Engineer: The target is the CheY chemotaxis response regulator from Alteromonadaceae.

Target sequence: MDKLRPILVVDDVEAICTFICTVLQGNGYVHVDTAHDSAEVMSRVCRIDYQLILMDIKLPKVDGLELLSILHDEIPDAKIVMCSADTSEETVNLAYEIGAVGFLEKPVTPMSLLSLMERL

Starting binder: SAAEKIIEVADIVAEYLEENLKEEDGKYYVVLSDEYKEALKKAGVSEEEIEEFEDLGSKFPDKEEFINEYYVAVILLVMERFEEEEEEEEEEQ

Analyst: Every structure and outcome here reflects how a prediction model sees the interface, and none is a laboratory measurement.

Engineer: The first candidate is Y71F. Y71, on the binder's fourth helix, rests against the target's F19, P107 and T109. What happens without its hydroxyl?

Analyst: The change is predicted to be deleterious, and the binder can no longer be placed on the target with confidence. Phenylalanine keeps the aromatic ring, so the original contacts offer no clear explanation. The starting design remains the parent sequence.

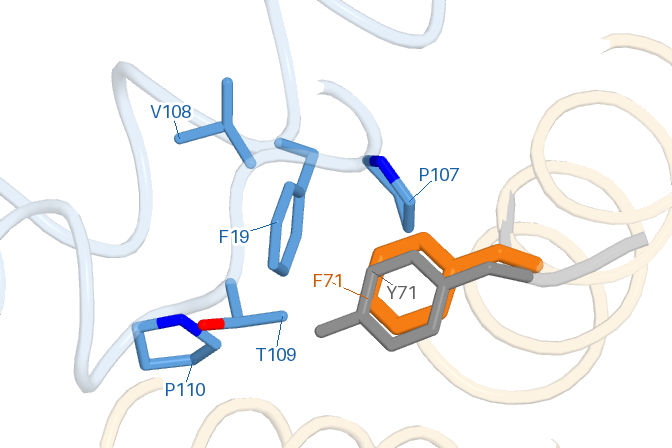
Y71F beside target F19, P107, V108, T109 and P110, with the old side chain in gray, the new one in orange and the target's residues in blue. Each close-up shows one of several predicted models, with close polar atoms joined by dashes; some don't hold up in repeat predictions, and the text doesn't count them.

Engineer: What about D11P? The binder's D11, in its first helix, touches target P110.

Analyst: It scores far below the parent sequence, with no reliable binding position. Proline lacks the amide hydrogen that a helix needs and tends to bend it, which could disturb the neighboring binder residues that also face P110.

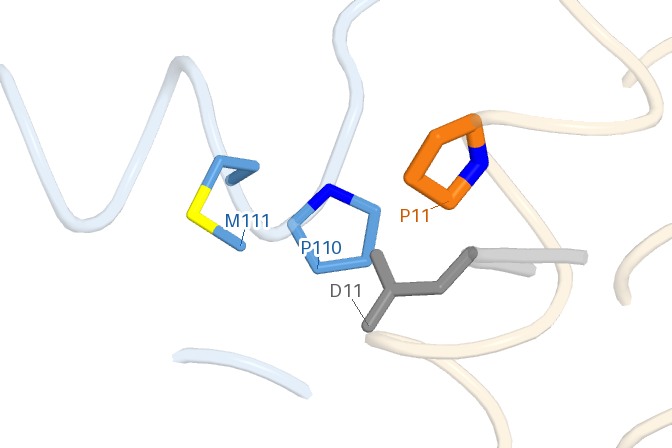
D11P with target P110 and M111.

Engineer: N68D puts a negative charge on the fourth helix, where N68 has no consistent contact with the target. How does it fare?

Analyst: It is predicted to be neutral, so the parent sequence stays. D68 finds no regular partner either. Elsewhere, binder V72 picks up target A15, while binder D11 loses touch with P110. An unengaged side chain probably has little influence in this design.

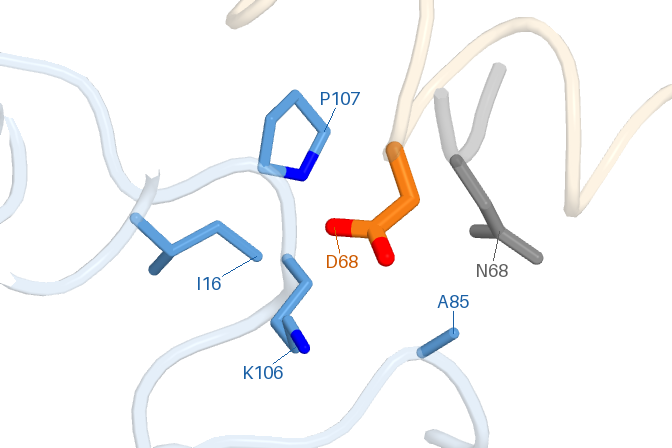
N68D with target I16, A85, K106 and P107.

Engineer: And D11L, which replaces the aspartate against target P110 with a hydrophobic residue?

Analyst: That is expected to reduce affinity sharply, and the placement becomes uncertain. Leucine is comfortable in helices, so backbone strain is an unlikely explanation here. The site may need aspartate's small polar group, even though its neighbor is a nonpolar proline ring.

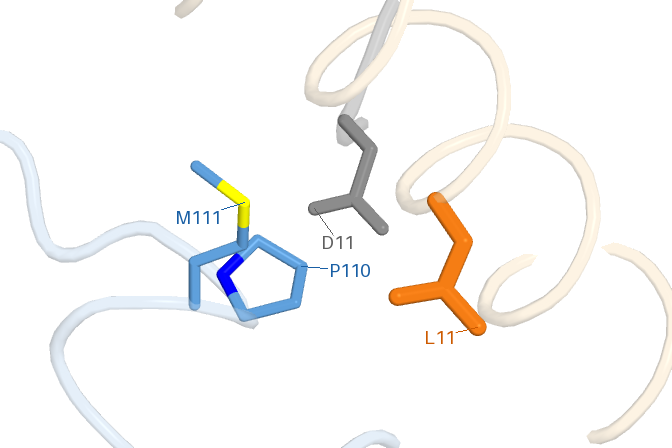
D11L near target P110 and M111.

Engineer: Next is I67R. I67, on the fourth helix, lies against target P107.

Analyst: This candidate is predicted to bind better and becomes the parent sequence. R67 holds no persistent contact with the target, so direct contacts don't account for the gain. One possibility is electrostatic: the binder is very acidic, and its E64 lies near the target's E105, so a positive charge nearby might ease their repulsion.

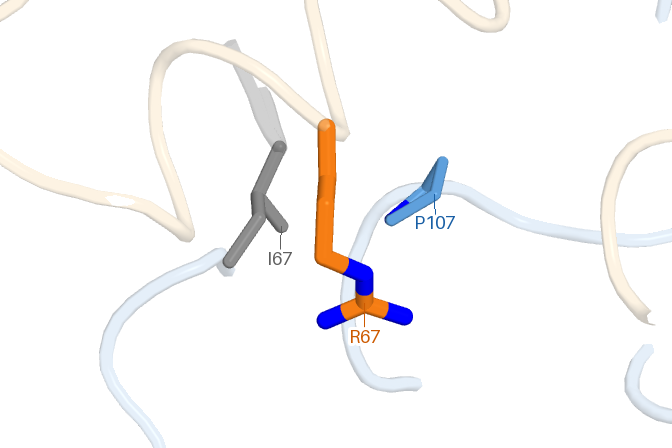
I67R alongside target P107.

Engineer: With R67 in place, what does A3L do? A3, near the start of the first helix, only grazes target T22.

Analyst: The predicted effect is negative. L3 reaches target G26, and on the fourth helix V72 gains A15 and M79 gains T22. But the first helix gives up the contacts of I6 with F19, I7 with V23 and D11 with P110. The larger side chain seems to shift that helix out of its seat, so A3 stays.

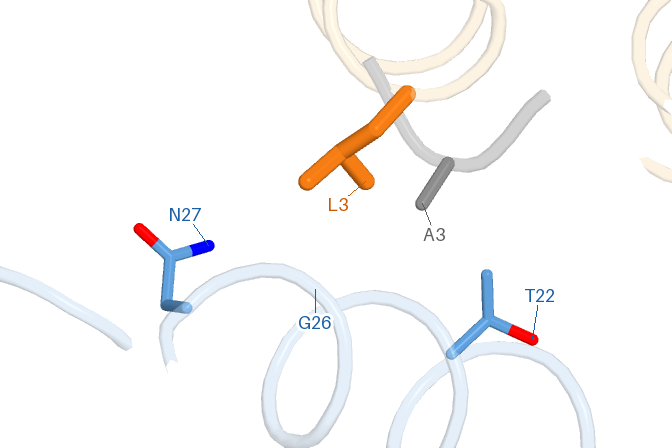
A3L with target T22, G26 and N27.

Engineer: I7V removes a methyl group from the first helix, where I7 sits against target V23 and P110. What follows?

Analyst: It scores below the parent sequence. V7 touches the same residues, and binder M79 loses target T18. The charge pattern actually looks more favorable, as R67 forms a salt bridge with target E105 and binder E64 no longer crowds that residue. Valine may simply fill the hydrophobic space less completely, at a cost that outweighs this.

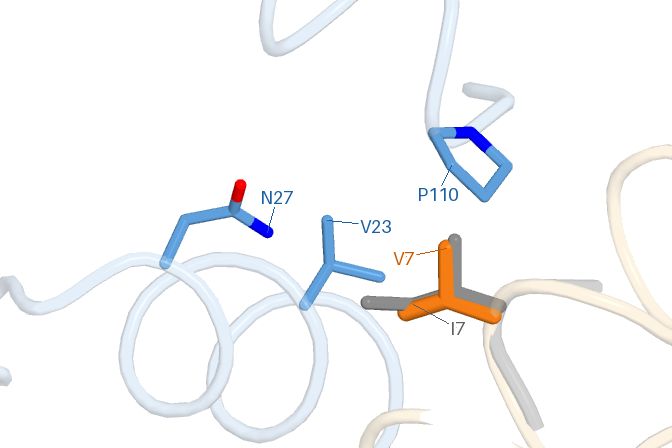
I7V among target V23, N27 and P110.

Engineer: How about Y71H, putting a smaller, more polar ring where tyrosine meets target F19, P107 and T109?

Analyst: It is predicted to bind much worse, and no trustworthy arrangement of the complex emerges. Histidine's ring nitrogens need water or hydrogen-bonding partners, which a surface made largely of phenylalanine and proline would probably supply poorly.

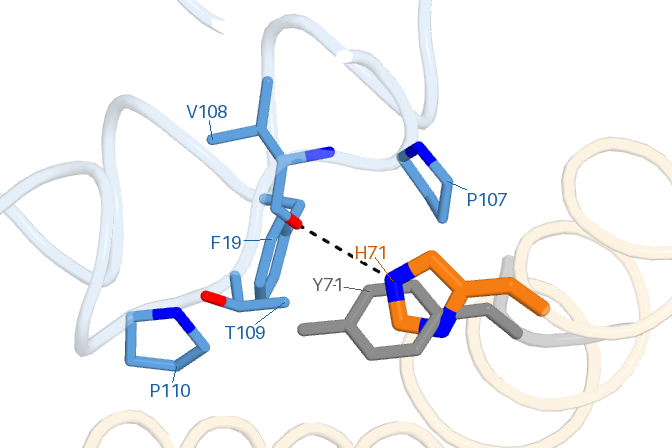
Y71H facing target F19, P107, V108, T109 and P110.

Engineer: And Y71A, which takes away the whole ring from between F19, P107 and T109?

Analyst: That is predicted to be strongly deleterious, again leaving the binder's position unresolved. A methyl group cannot span those target residues, so it likely leaves a hollow in the middle of the interface. Together with histidine, this suggests the site needs both bulk and a nonpolar face.

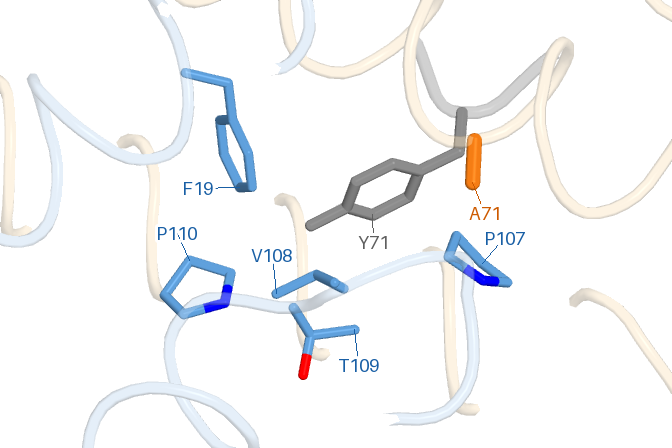
Y71A with target F19, P107, V108, T109 and P110.

Engineer: E83Q removes a charge farther along the fourth helix, where E83 just brushes target T22. Does it matter?

Analyst: It scores about level with the parent sequence and is not carried forward. Q83 lightly touches target T18 and T22. The position appears to be peripheral, with no charged partner that would distinguish an acid from an amide.

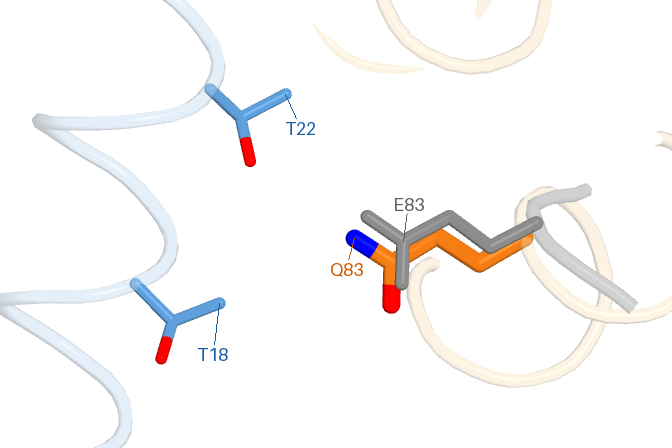
E83Q near target T18 and T22.

Engineer: Now Y71F comes up again, this time with R67 present. Y71 still contacts target F19, P107 and T109.

Analyst: Here it is expected to enhance affinity, and the design with I67R+Y71F becomes the parent sequence. F71 keeps the same partners, and binder E64 is no longer close to the like charge of target E105. A fully nonpolar ring plausibly suits this patch, but that cannot be the whole story, since the same change scores lower with I67. Its effect depends on position 67, a helical turn away, for reasons the contacts leave open.

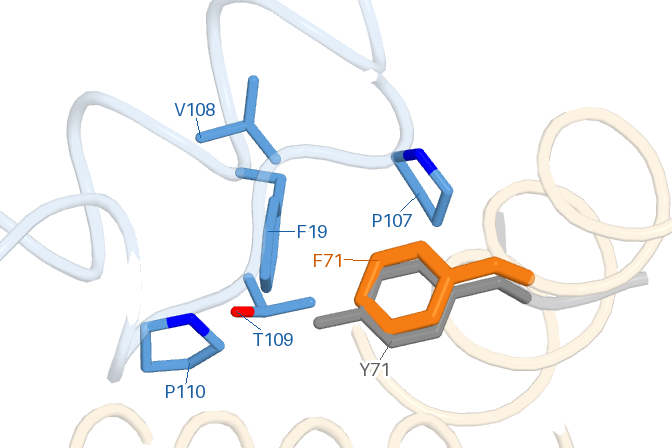
Y71F against target F19, P107, V108, T109 and P110.

Engineer: N68D also returns. In the current parent sequence, N68 lies against target K106 and P107. What does the acid do there?

Analyst: The predicted effect is strongly negative, so N68 stays. D68 touches K106 and forms a salt bridge with it, but loses P107. A charged group is costly to strip of water, and the salt bridge may not repay that cost or the lost contact. That would fit the neutral result earlier, when position 68 was not engaged with the target.

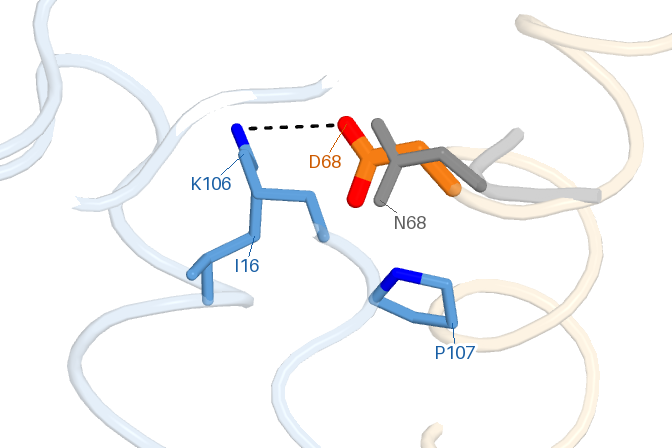
N68D with target I16, K106 and P107.

Engineer: What about M79L? M79, on the fourth helix, lies across target T18 and F19.

Analyst: It scores well below the parent sequence, and the model cannot settle on a bound position. Both residues are hydrophobic, so shape is the likelier issue. Methionine is slender and flexible enough to follow the target's helix, whereas leucine is shorter and branched.

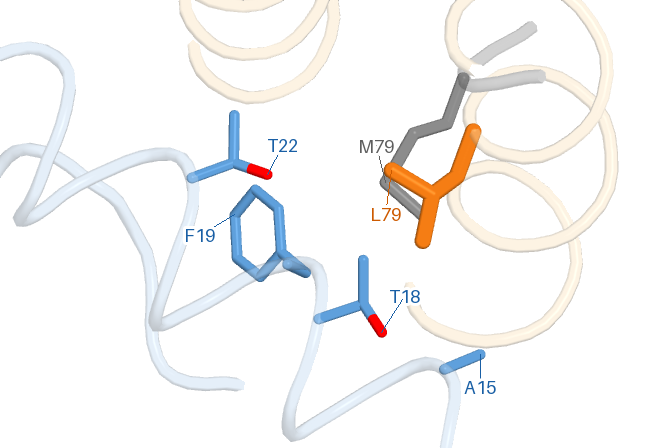
M79L beside target A15, T18, F19 and T22.

Engineer: I7L keeps the volume of the isoleucine touching target V23 and P110, but moves the branch. How does that go?

Analyst: It is predicted to bind far worse, with no dependable placement. Valine, which branches next to the backbone as isoleucine does, costs less and keeps the contacts, although in an earlier parent sequence. I infer that the site favors both isoleucine's branching and its length.

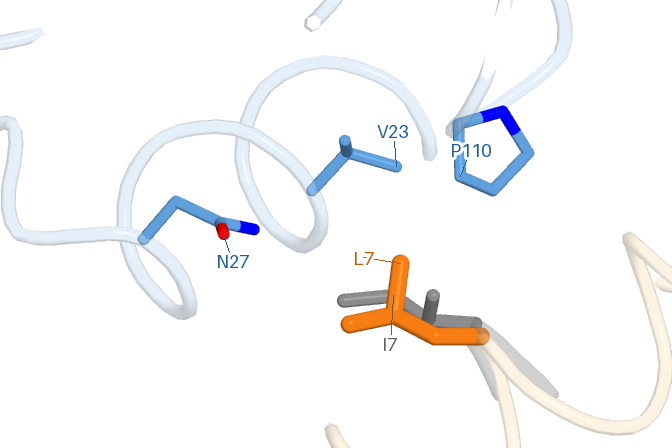
I7L with target V23, N27 and P110.

Engineer: Then D11H, which sets a polar ring in place of the aspartate next to target P110?

Analyst: The change is expected to reduce affinity, though less severely than proline or leucine did in the starting design. H11 still touches P110. All three replacements lose the carboxylate, so that group may matter here, with a polar residue serving as only a partial substitute.

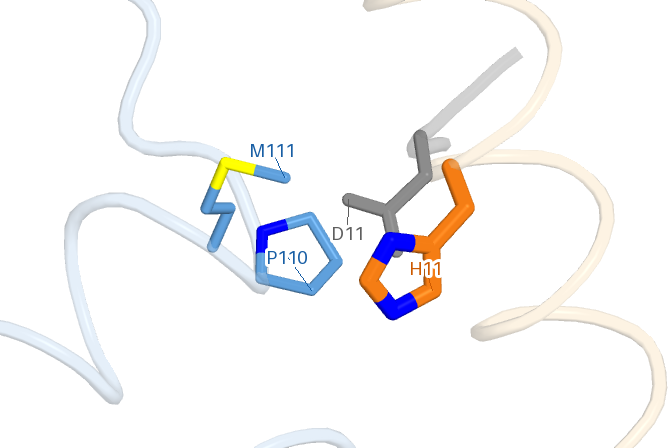
D11H near target P110 and M111.

Engineer: The next candidate is A10G+E64S+V72T+I75M. On the first helix, A10 touches target F19 and P110. On the fourth, E64 has no regular contact, V72 meets target I16, and I75 meets F19.

Analyst: The combination is predicted to be beneficial and becomes the parent sequence. G10 only skims F19 and P110, S64 now rests against target A85, T72 keeps I16, and M75 keeps F19. Binder D11 also gains a hydrogen bond to the backbone of target M111, which fits its apparent need for a carboxylate. Glycine might let the first helix sit closer, serine removes an acid from the neighborhood of E105, and methionine might mold around F19. Since the changes arrive together, none can be credited individually.

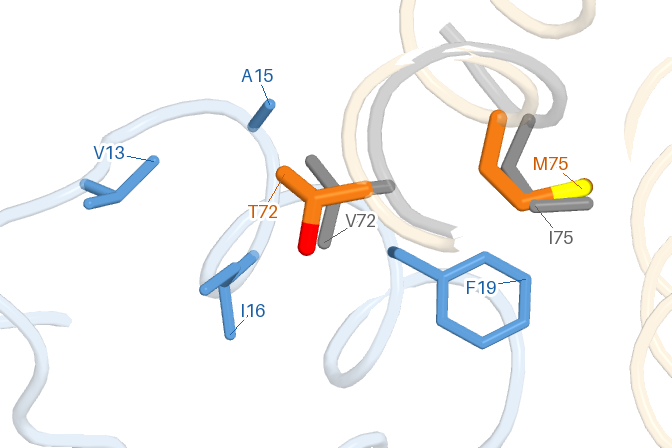
V72T and I75M with target V13, A15, I16 and F19.

Engineer: Which design comes out best overall?

Analyst: That one, which carries A10G+E64S+I67R+Y71F+V72T+I75M. It is predicted to bind far better than the starting design, and its interface is modelled with confidence.

Final binder: SAAEKIIEVGDIVAEYLEENLKEEDGKYYVVLSDEYKEALKKAGVSEEEIEEFEDLGSKFPDKSEFRNEYFTAVMLLVMERFEEEEEEEEEEQ

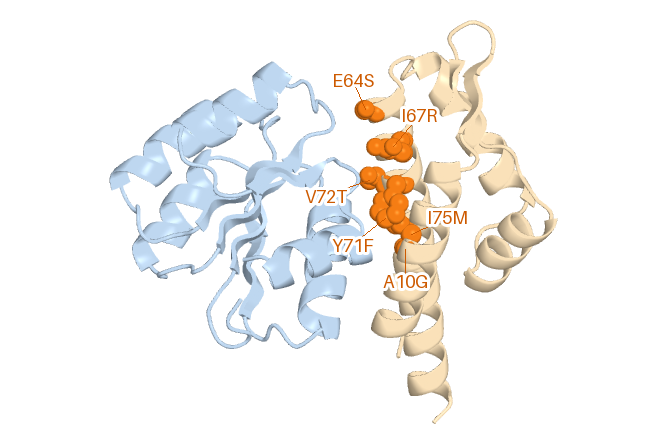
The whole final complex, with the target in pale blue, the binder in pale orange and the side chains that differ from the start as orange spheres.

Engineer: So what does this target want from a binder?

Analyst: The predictions favor two helices covering a mostly hydrophobic surface, with target F19 at its center and the loop from P107 to P110 alongside. Binder I6, F71, M75 and M79 surround F19. Position 71 does best with a large nonpolar ring, and phenylalanine beats tyrosine once R67 is present. Methionine is preferred at 79, and isoleucine at 7, against target V23 and P110. Binder A14, T72 and L76 add contacts with target T109, I16 and A15 respectively, though none is varied alone.

Around that core, the predictions favor aspartate at binder position 11, where it can accept a hydrogen bond from the M111 backbone. They also favor arginine at 67, which in the final design pairs with target E105 and touches P107, and neutral asparagine at 68, against K106 and P107.

They disfavor extra bulk at binder position 3, proline, leucine or histidine at 11, and a small side chain or polar ring at 71. They also weigh against valine at 7 and leucine at 7 or 79, however conservative those swaps look, and against aspartate at 68 once that position meets the target, even with the salt bridge it offers.